Q: The target is a PASTA domain-containing protein from Streptomyces, possibly just one domain of it, and the binder is a 91-residue minibinder.

Target sequence: MSATSDTAAHEVPAPARSDFVVRAPEALPVTVPGVVGKNLQAAQEEARAAGFSFRSSDALGQSRTQATVQDWKVCSQVPAAGMRLATGIGLVLSAVKLEESCP

Starting design: SLEEILRALKDVAENAEKNAKRVVRDIRRVFEKEGLREMLKKMSEDEKAVAYSRIFKVVLDTLYDKFGEGNGEFIPRVGLGLQKILLELDQ

Here is the predicted structure of the unmutated complex.
Amino acid sequence: MSATSDTAAHEVPAPARSDFVVRAPEALPVTVPGVVGKNLQAAQEEARAAGFSFRSSDALGQSRTQATVQDWKVCSQVPAAGMRLATGIGLVLSAVKLEESCP
Amino acid sequence: SLEEILRALKDVAENAEKNAKRVVRDIRRVFEKEGLREMLKKMSEDEKAVAYSRIFKVVLDTLYDKFGEGNGEFIPRVGLGLQKILLELDQ
């Protein structure tokens, strides 16, 4: 006698699809990528590929919209490159336009 | 416990003013009061990675929710100070 749900022979219960807790490996450590100095678009792609979300801001504090992320470069990141962390945190990046100097 | 640390850090971040040195000082005081250094000695490297992630997440998310995109370098400066403290405590 199995307690399998609606399942003719497979996995998944009633709401089904959701009463399994599928746990992503929250403790799967990865190394934070180094993205300082890179184009913001490339930095975002690298962070995402490593399993991190991200948020970015105008490093000069002017709250300028970063609508074309390719026109910006990363000035700082936290956490810093090389730290081993579980995924799922959001990196905080700061950026300026490509022709500007980081503060 | 780690849960007590996380709760205290969330409180520090929620009540923060835009002064990175003060926020970092308050974070260090939480770690000292709760004995994080001794807790780290009992953790494996994987356990540390999870603990650090939770610590960064609570501090950075809470600060970003409060200060948003207008934070300039404030949140990065807090995050770097936090990282330095963790490295010091972890030897």

How does the binder sit?

A: All structures and outcomes here are computed, with no measured affinities behind them. The binder's fourth and fifth helices lie across the target's strands and neighboring loops. Its Tyr52, Phe56, Leu60, Ile75, Pro76 and Leu80 cover a hydrophobic patch formed by the target's Val78, Pro79, Met83 and Val92. Around that patch, binder Asp61 pairs with target Arg55, while binder Ser53, Tyr64, Glu73 and Gln83 supply hydrogen bonds.

Q: Binder Asp61, in helix 4, forms a salt bridge with target Arg55. What does Asp61Tyr do?

A: The mutant is predicted to bind more weakly. Tyrosine hydrogen-bonds to the backbone of target Gly90, which apparently does not make up for removing a negative charge beside the arginine.

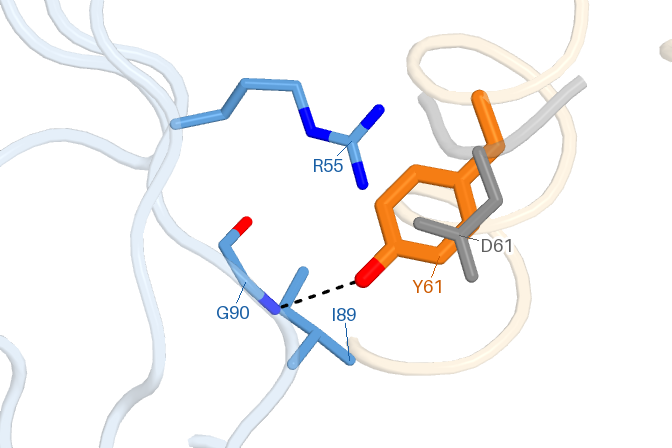
Asp61Tyr with target Arg55, Ile89 and Gly90; in the close-ups, the old side chain is gray, the new one orange and the target's residues blue. These views use one predicted model apiece and draw its polar contacts as dashes; only those that persist from model to model count as bonds in the text.

Q: Binder Tyr64, on the same helix, rests against target Arg55 and hydrogen-bonds to the backbone of target Ser56. What about Tyr64Lys with Asp61Gln?

A: Predicted binding is far weaker. Gln61 finds no lasting partner, Lys64 sets a positive charge against target Arg55, and binder Leu60 leaves target Val92. Trading attraction for repulsion is a likely cause, though the blame cannot be divided between the substitutions.

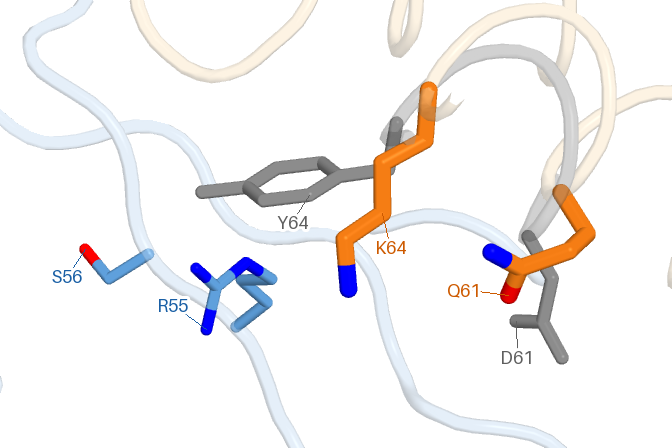
Tyr64Lys and Asp61Gln with target Arg55 and Ser56.

Q: Binder Leu60, in helix 4, touches target Val78 and Val92. How does Leu60Gln fare?

A: It is predicted to bind about as tightly as the starting design, which remains the current lead. Glutamine only grazes the valines, and the Asp61 salt bridge disappears. New contacts may compensate, including binder Ala49 with target Arg84 and binder Lys57 with target Ile89.

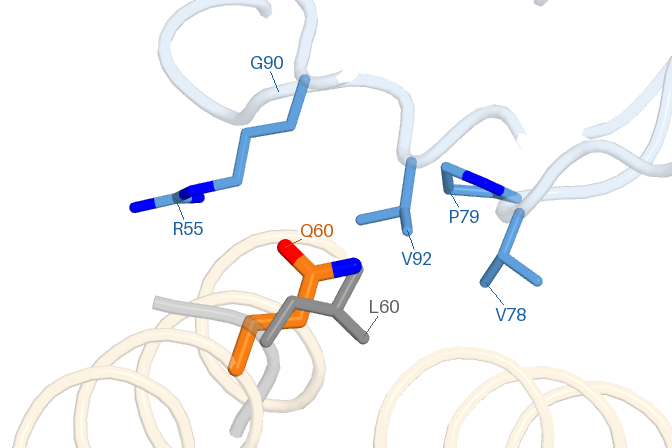
Leu60Gln with target Arg55, Val78, Gly90 and Val92.

Q: In helix 5, binder Ile75 leans on target Val92. What happens with Ile75Asn?

A: The prediction is weaker binding. Asparagine makes no consistent target contact, probably because a short polar side chain covers a valine poorly.

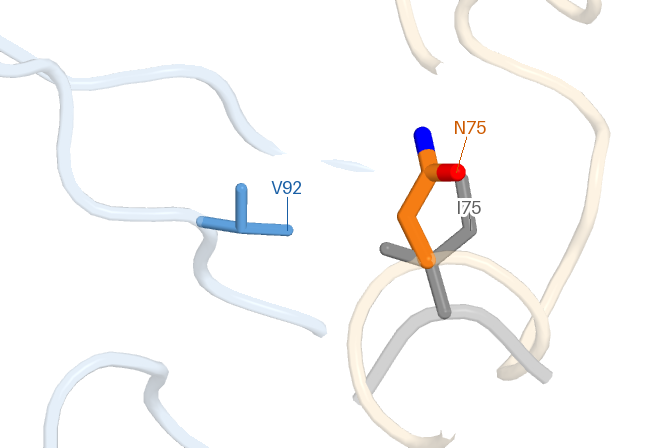
Ile75Asn with target Val92.

Q: Back at binder Leu60 and its valine contacts, what does Leu60Tyr give?

A: This mutant is expected to bind more weakly. The ring reaches target Val92 but not Val78, and binder Glu69 replaces Asp61 as the partner of target Arg55. Glutamine gave up more valine contact without penalty, so the contacts do not fully explain this.

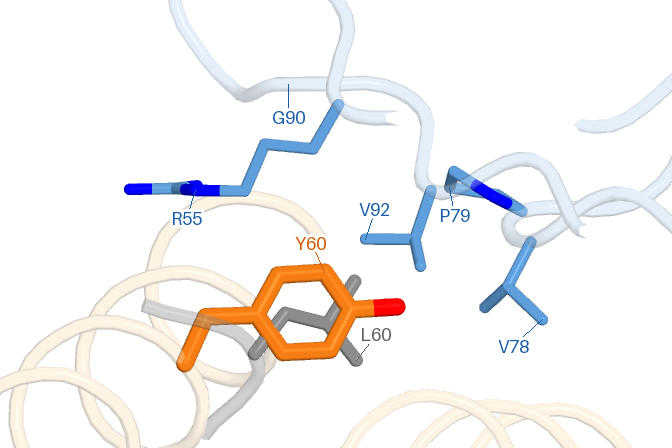
Leu60Tyr with target Arg55, Val78 and Val92.

Q: And Leu60Lys, replacing the same leucine against the target's valines?

A: Modelled binding weakens sharply. Lysine touches target Val92 but not Val78, and the Asp61 salt bridge breaks. That bridge also broke with glutamine, so the likelier problem is positive charge on a hydrophobic patch near target Arg55.

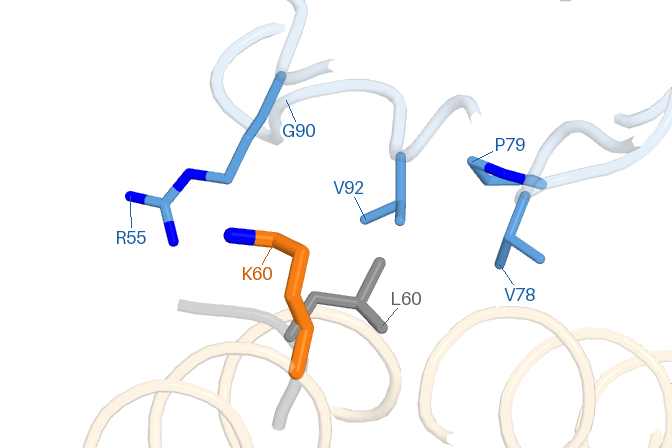
Leu60Lys with target Arg55, Val78 and Val92.

Q: Binder Glu73, in helix 5, hydrogen-bonds to target Ser76 and Ser94 and touches Pro103. Binder Val23, in helix 2, has no regular target contact. What of Val23Ile with Glu73Lys?

A: Predicted binding is essentially unchanged. Ile23 stays off the interface, while Lys73 trades the serines for the target's own Leu60. The binder shifts, gaining contact with target Arg84 while its Tyr52 and Leu60 lose their hydrophobic partners. The contacts do not show why this evens out.

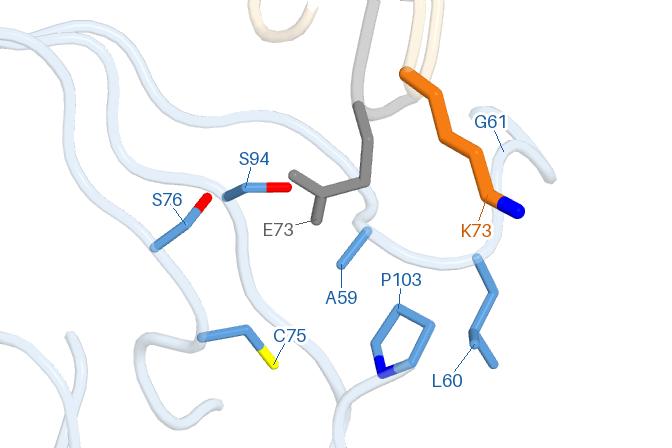
Glu73Lys with target Leu60, Ser76, Ser94 and Pro103.

Q: In helix 4, binder Tyr52 lies against target Met83, and Lys57 just brushes target Ile89. What do Tyr52Trp and Lys57Trp do together?

A: The pair is predicted to bind more weakly. Trp52 keeps the methionine contact and Trp57 settles against the isoleucine, so the contacts offer no clear explanation, and neither substitution can be singled out.

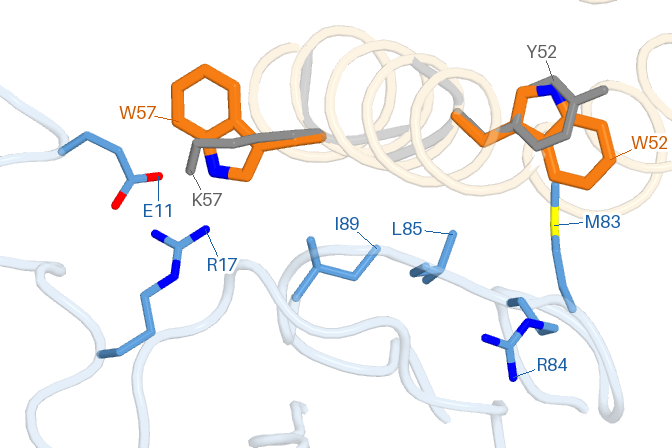
Tyr52Trp and Lys57Trp with target Met83, Arg84, Leu85 and Ile89, the old binder overlaid on the new pose.

Q: What about Glu73Lys alone, replacing the glutamate that bonds to the target's serines?

A: Again the prediction hardly moves. Lys73 meets target Leu60, while binder Tyr52 leaves target Met83 and binder Leu60 leaves target Val78. The serine bonds look dispensable, and Val23Ile seems to have added nothing.

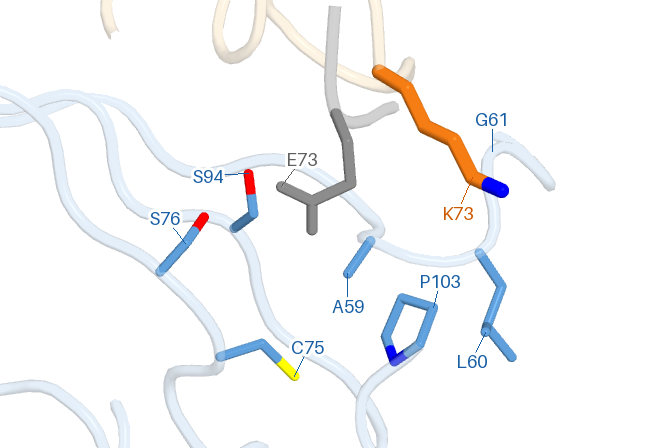
Glu73Lys with target Leu60, Ser76, Ser94 and Pro103.

Q: Binder Pro76, in helix 5, touches target Val92, and Tyr64 contacts target Arg55 and Ser56. How does Tyr64Trp with Pro76Trp turn out?

A: Weaker binding is predicted. Trp64 stays against the arginine but loses the backbone hydrogen bond, and Trp76 only skims the target's strands. Other binder residues lose contact with target Ser76, Val78 and Met83, suggesting that the added bulk hinders close seating.

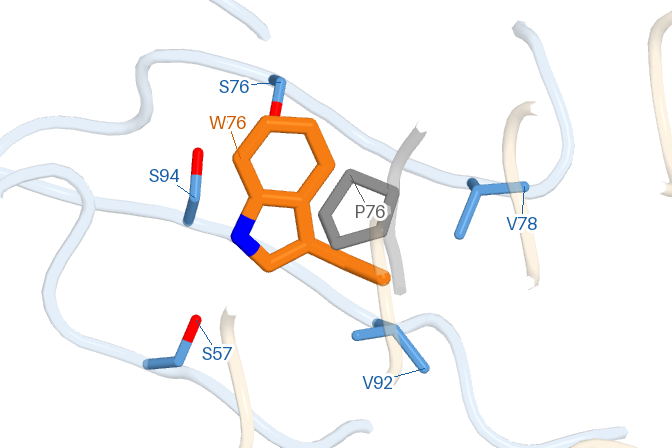
Pro76Trp with target Ser76, Val78, Val92 and Ser94.

Q: What does Leu60Arg do in place of the binder leucine on target Val78 and Val92?

A: It is predicted to bind much more weakly. Arginine touches Val92 and hydrogen-bonds to the backbone of target Gly90, but the Asp61 salt bridge is lost. As with lysine, positive charge near target Arg55 is the probable liability.

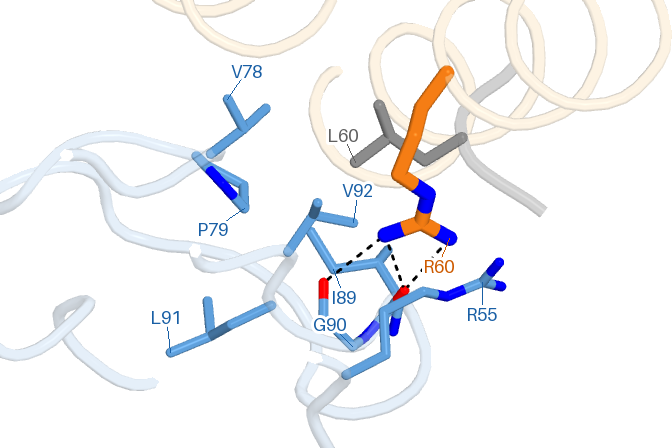
Leu60Arg with target Arg55, Val78, Gly90 and Val92.

Q: Binder Glu73 still contacts target Ser76, Ser94 and Pro103. What happens with Glu73Gln?

A: The mutant is predicted to bind more tightly and becomes the current lead. Gln73 hydrogen-bonds to target Ser57 and the backbone of Asp58, and touches Ala59. The binder shifts, its Glu69 pairing with target Arg55 and its Leu60 lifting off the valines. Lysine also removed the negative charge, without benefit, so the neutral amide's ability to both donate and accept hydrogen bonds may be what counts.

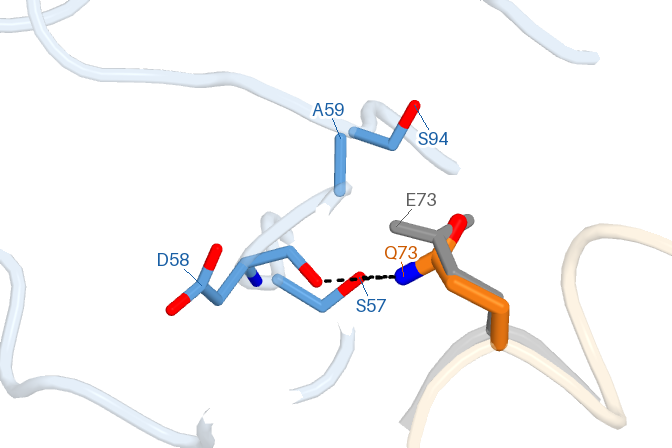
Glu73Gln with target Ser57, Asp58, Ala59 and Ser94, the old binder overlaid on the new pose.

Q: With Gln73 carried forward, binder Pro76 still touches target Val92. What does Pro76Leu change?

A: Predicted binding stays level, so the substitution is not kept. Leucine spans target Ser76, Val78 and Val92, and binder Leu60 returns to Val92. At target Met83, binder Gln83 gains contact as binder Leu87 loses it. Why the wider coverage brings no gain is unclear.

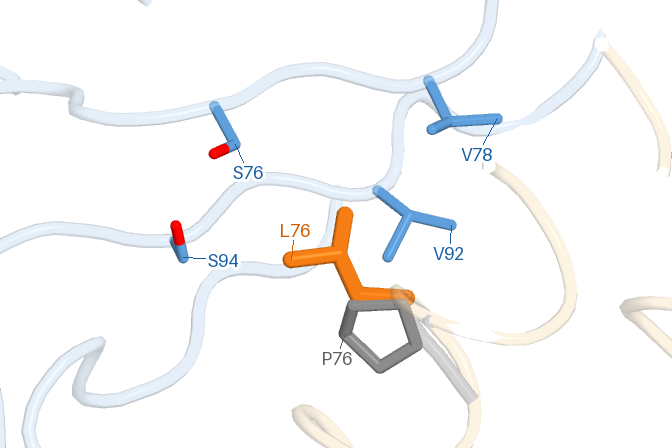
Pro76Leu with target Ser76, Val78, Val92 and Ser94, the old binder overlaid on the new pose.

Q: In the current lead, binder Asp46 in helix 4 forms a salt bridge with target Arg84. What about Asp46Thr?

A: It makes no appreciable difference to predicted binding. Threonine merely grazes target Ala27 and Pro29, and binder Ala49 leaves Arg84. This bridge probably contributes little, as is common for ion pairs at an interface's edge.

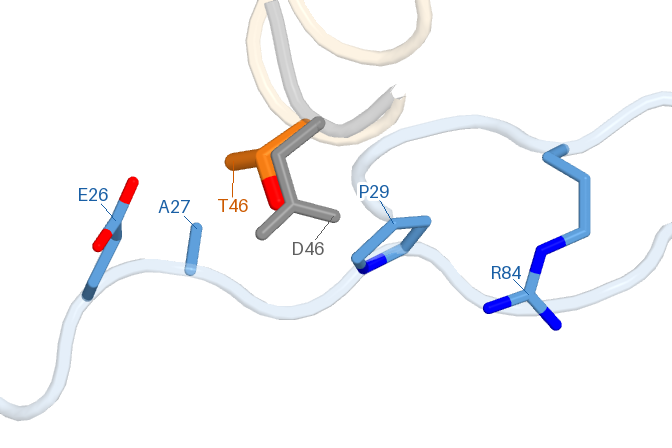
Asp46Thr with target Ala27, Pro29 and Arg84.

Q: Binder Tyr52 touches target Met83, and Pro76 touches target Val92. How does Tyr52Phe with Pro76Leu fare?

A: Tighter binding is predicted, and both substitutions join Gln73 in the current lead. Phe52 keeps the methionine contact, while Leu76 covers target Ser76, Val78 and Val92. Binder Gln73 still touches target Asp58 but loses that hydrogen bond. Pro76Leu alone was neutral, so the gain comes from Tyr52Phe or from the combination. A ring without a hydroxyl may better suit the nonpolar methionine.

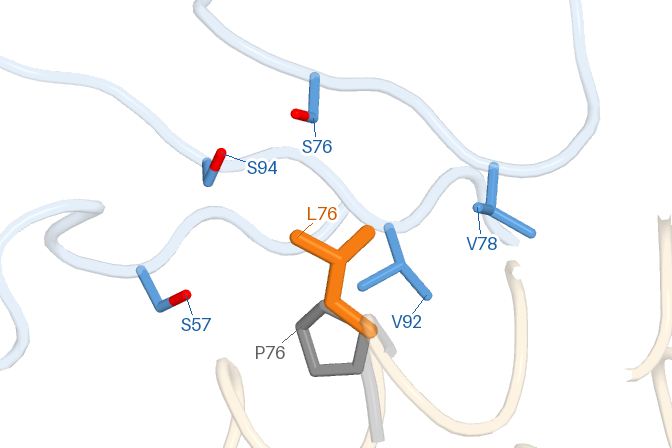
Pro76Leu with target Ser76, Val78, Val92 and Ser94.

Q: Binder Glu69, in a loop, pairs with target Arg55. Binder Gln83, in helix 5, touches target Pro79, Ala80 and Met83 and hydrogen-bonds to Ala80's backbone. What of Glu69Leu with Gln83Trp?

A: The pair is predicted to bind far more weakly. Leu69 only brushes target Ser56 and Ser57, while Trp83 keeps Ala80 and Met83 but loses Pro79 and the hydrogen bond. Binder Asp61 resumes pairing with Arg55, yet contacts with target Asp58, Leu85 and Ile89 vanish. Either lost polar interaction could be responsible, or both.

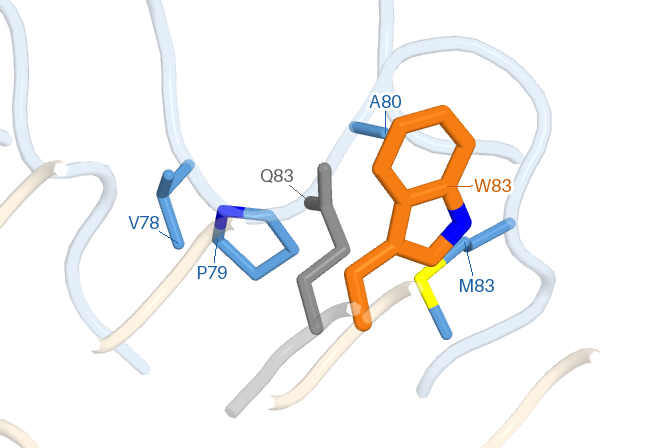
Gln83Trp with target Val78, Pro79, Ala80 and Met83.

Q: Binder Phe56, in helix 4, nestles among target Val78, Pro79, Met83 and Leu85, while Leu76 covers target Ser76 and the valines. What do Phe56Trp and Leu76Tyr do?

A: Binding is modelled as weaker. Tyr76 keeps leucine's contacts and adds a hydrogen bond to target Ser76, but Trp56 exchanges Met83 and Leu85 for Ile89. Binder Ala49 and Phe52 also leave Leu85 and Met83, respectively. The larger rings may disturb a snug fit, though neither is tested alone.

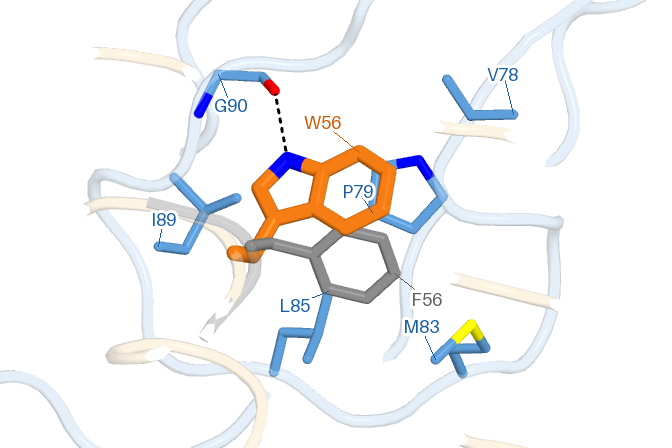
Phe56Trp with target Val78, Pro79, Met83, Leu85 and Ile89.

Q: Binder Leu60 now makes only glancing contact with target Gly90 and Val92. What does Leu60Phe give?

A: The mutant is predicted to match the current lead and is not kept. The ring reaches both target Val78 and Val92, perhaps redundantly, since binder Leu76 already covers them.

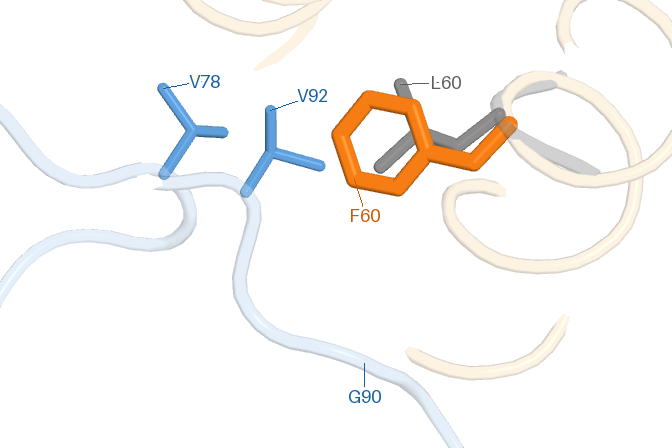
Leu60Phe with target Val78, Gly90 and Val92.

Q: Binder Gln83 still bonds to target Ala80's backbone and touches Pro79 and Met83. What happens with Gln83Leu?

A: Predicted binding weakens. Leucine touches Ala80 and Met83, but its side chain cannot hydrogen-bond. The binder shifts, regaining some contact at target Asp58 and Val92 but losing some at Pro29 and Leu85. Together with the Trp83 mutant, this suggests that the amide helps hold the binder in register.

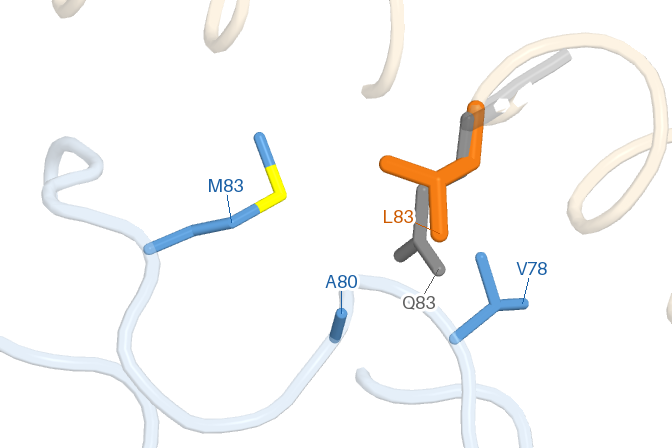
Gln83Leu with target Val78, Ala80 and Met83, the old binder overlaid on the new pose.

Q: Which design is best overall?

A: The one carrying Tyr52Phe, Glu73Gln and Pro76Leu. It has a confidently modelled interface and is predicted to bind far more tightly than the starting design.

Final sequence: SLEEILRALKDVAENAEKNAKRVVRDIRRVFEKEGLREMLKKMSEDEKAVAFSRIFKVVLDTLYDKFGEGNGQFILRVGLGLQKILLELDQ

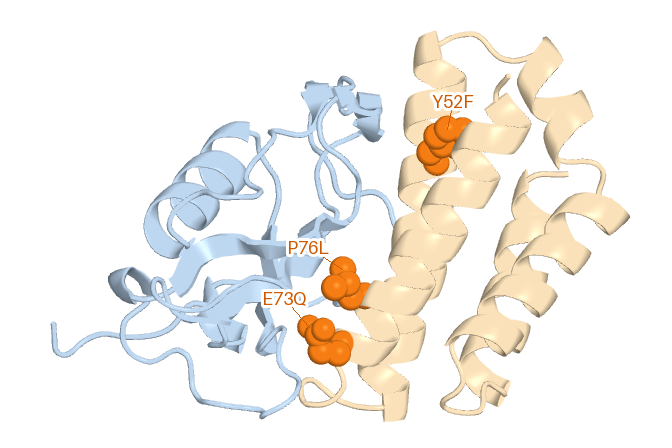
The whole final complex, with the target pale blue, the binder pale orange and side chains that differ from the start as orange spheres.

Q: What does this target want from a binder?

A: The predictions favor a close-fitting hydrophobic core: binder Phe52 and Phe56 around target Met83, with Leu76 and Leu80 over target Val78 and Ile75 left nonpolar. Around it they favor neutral amides, with binder Gln73 reaching target Ser57 and Gln83 bonding to target Ala80's backbone. Target Arg55 appears to suit an acidic partner, Asp61 or Glu69, with binder Tyr64 alongside.

Binder position 46 tolerates threonine, and position 60 tolerates glutamine or phenylalanine, though tyrosine fares worse there. The predictions most strongly disfavor positive charge near target Arg55, especially at binder position 60. They also caution against losing the amide at binder position 83 and against extra bulk: every mutant that added tryptophan, always alongside another substitution, is predicted to bind more weakly.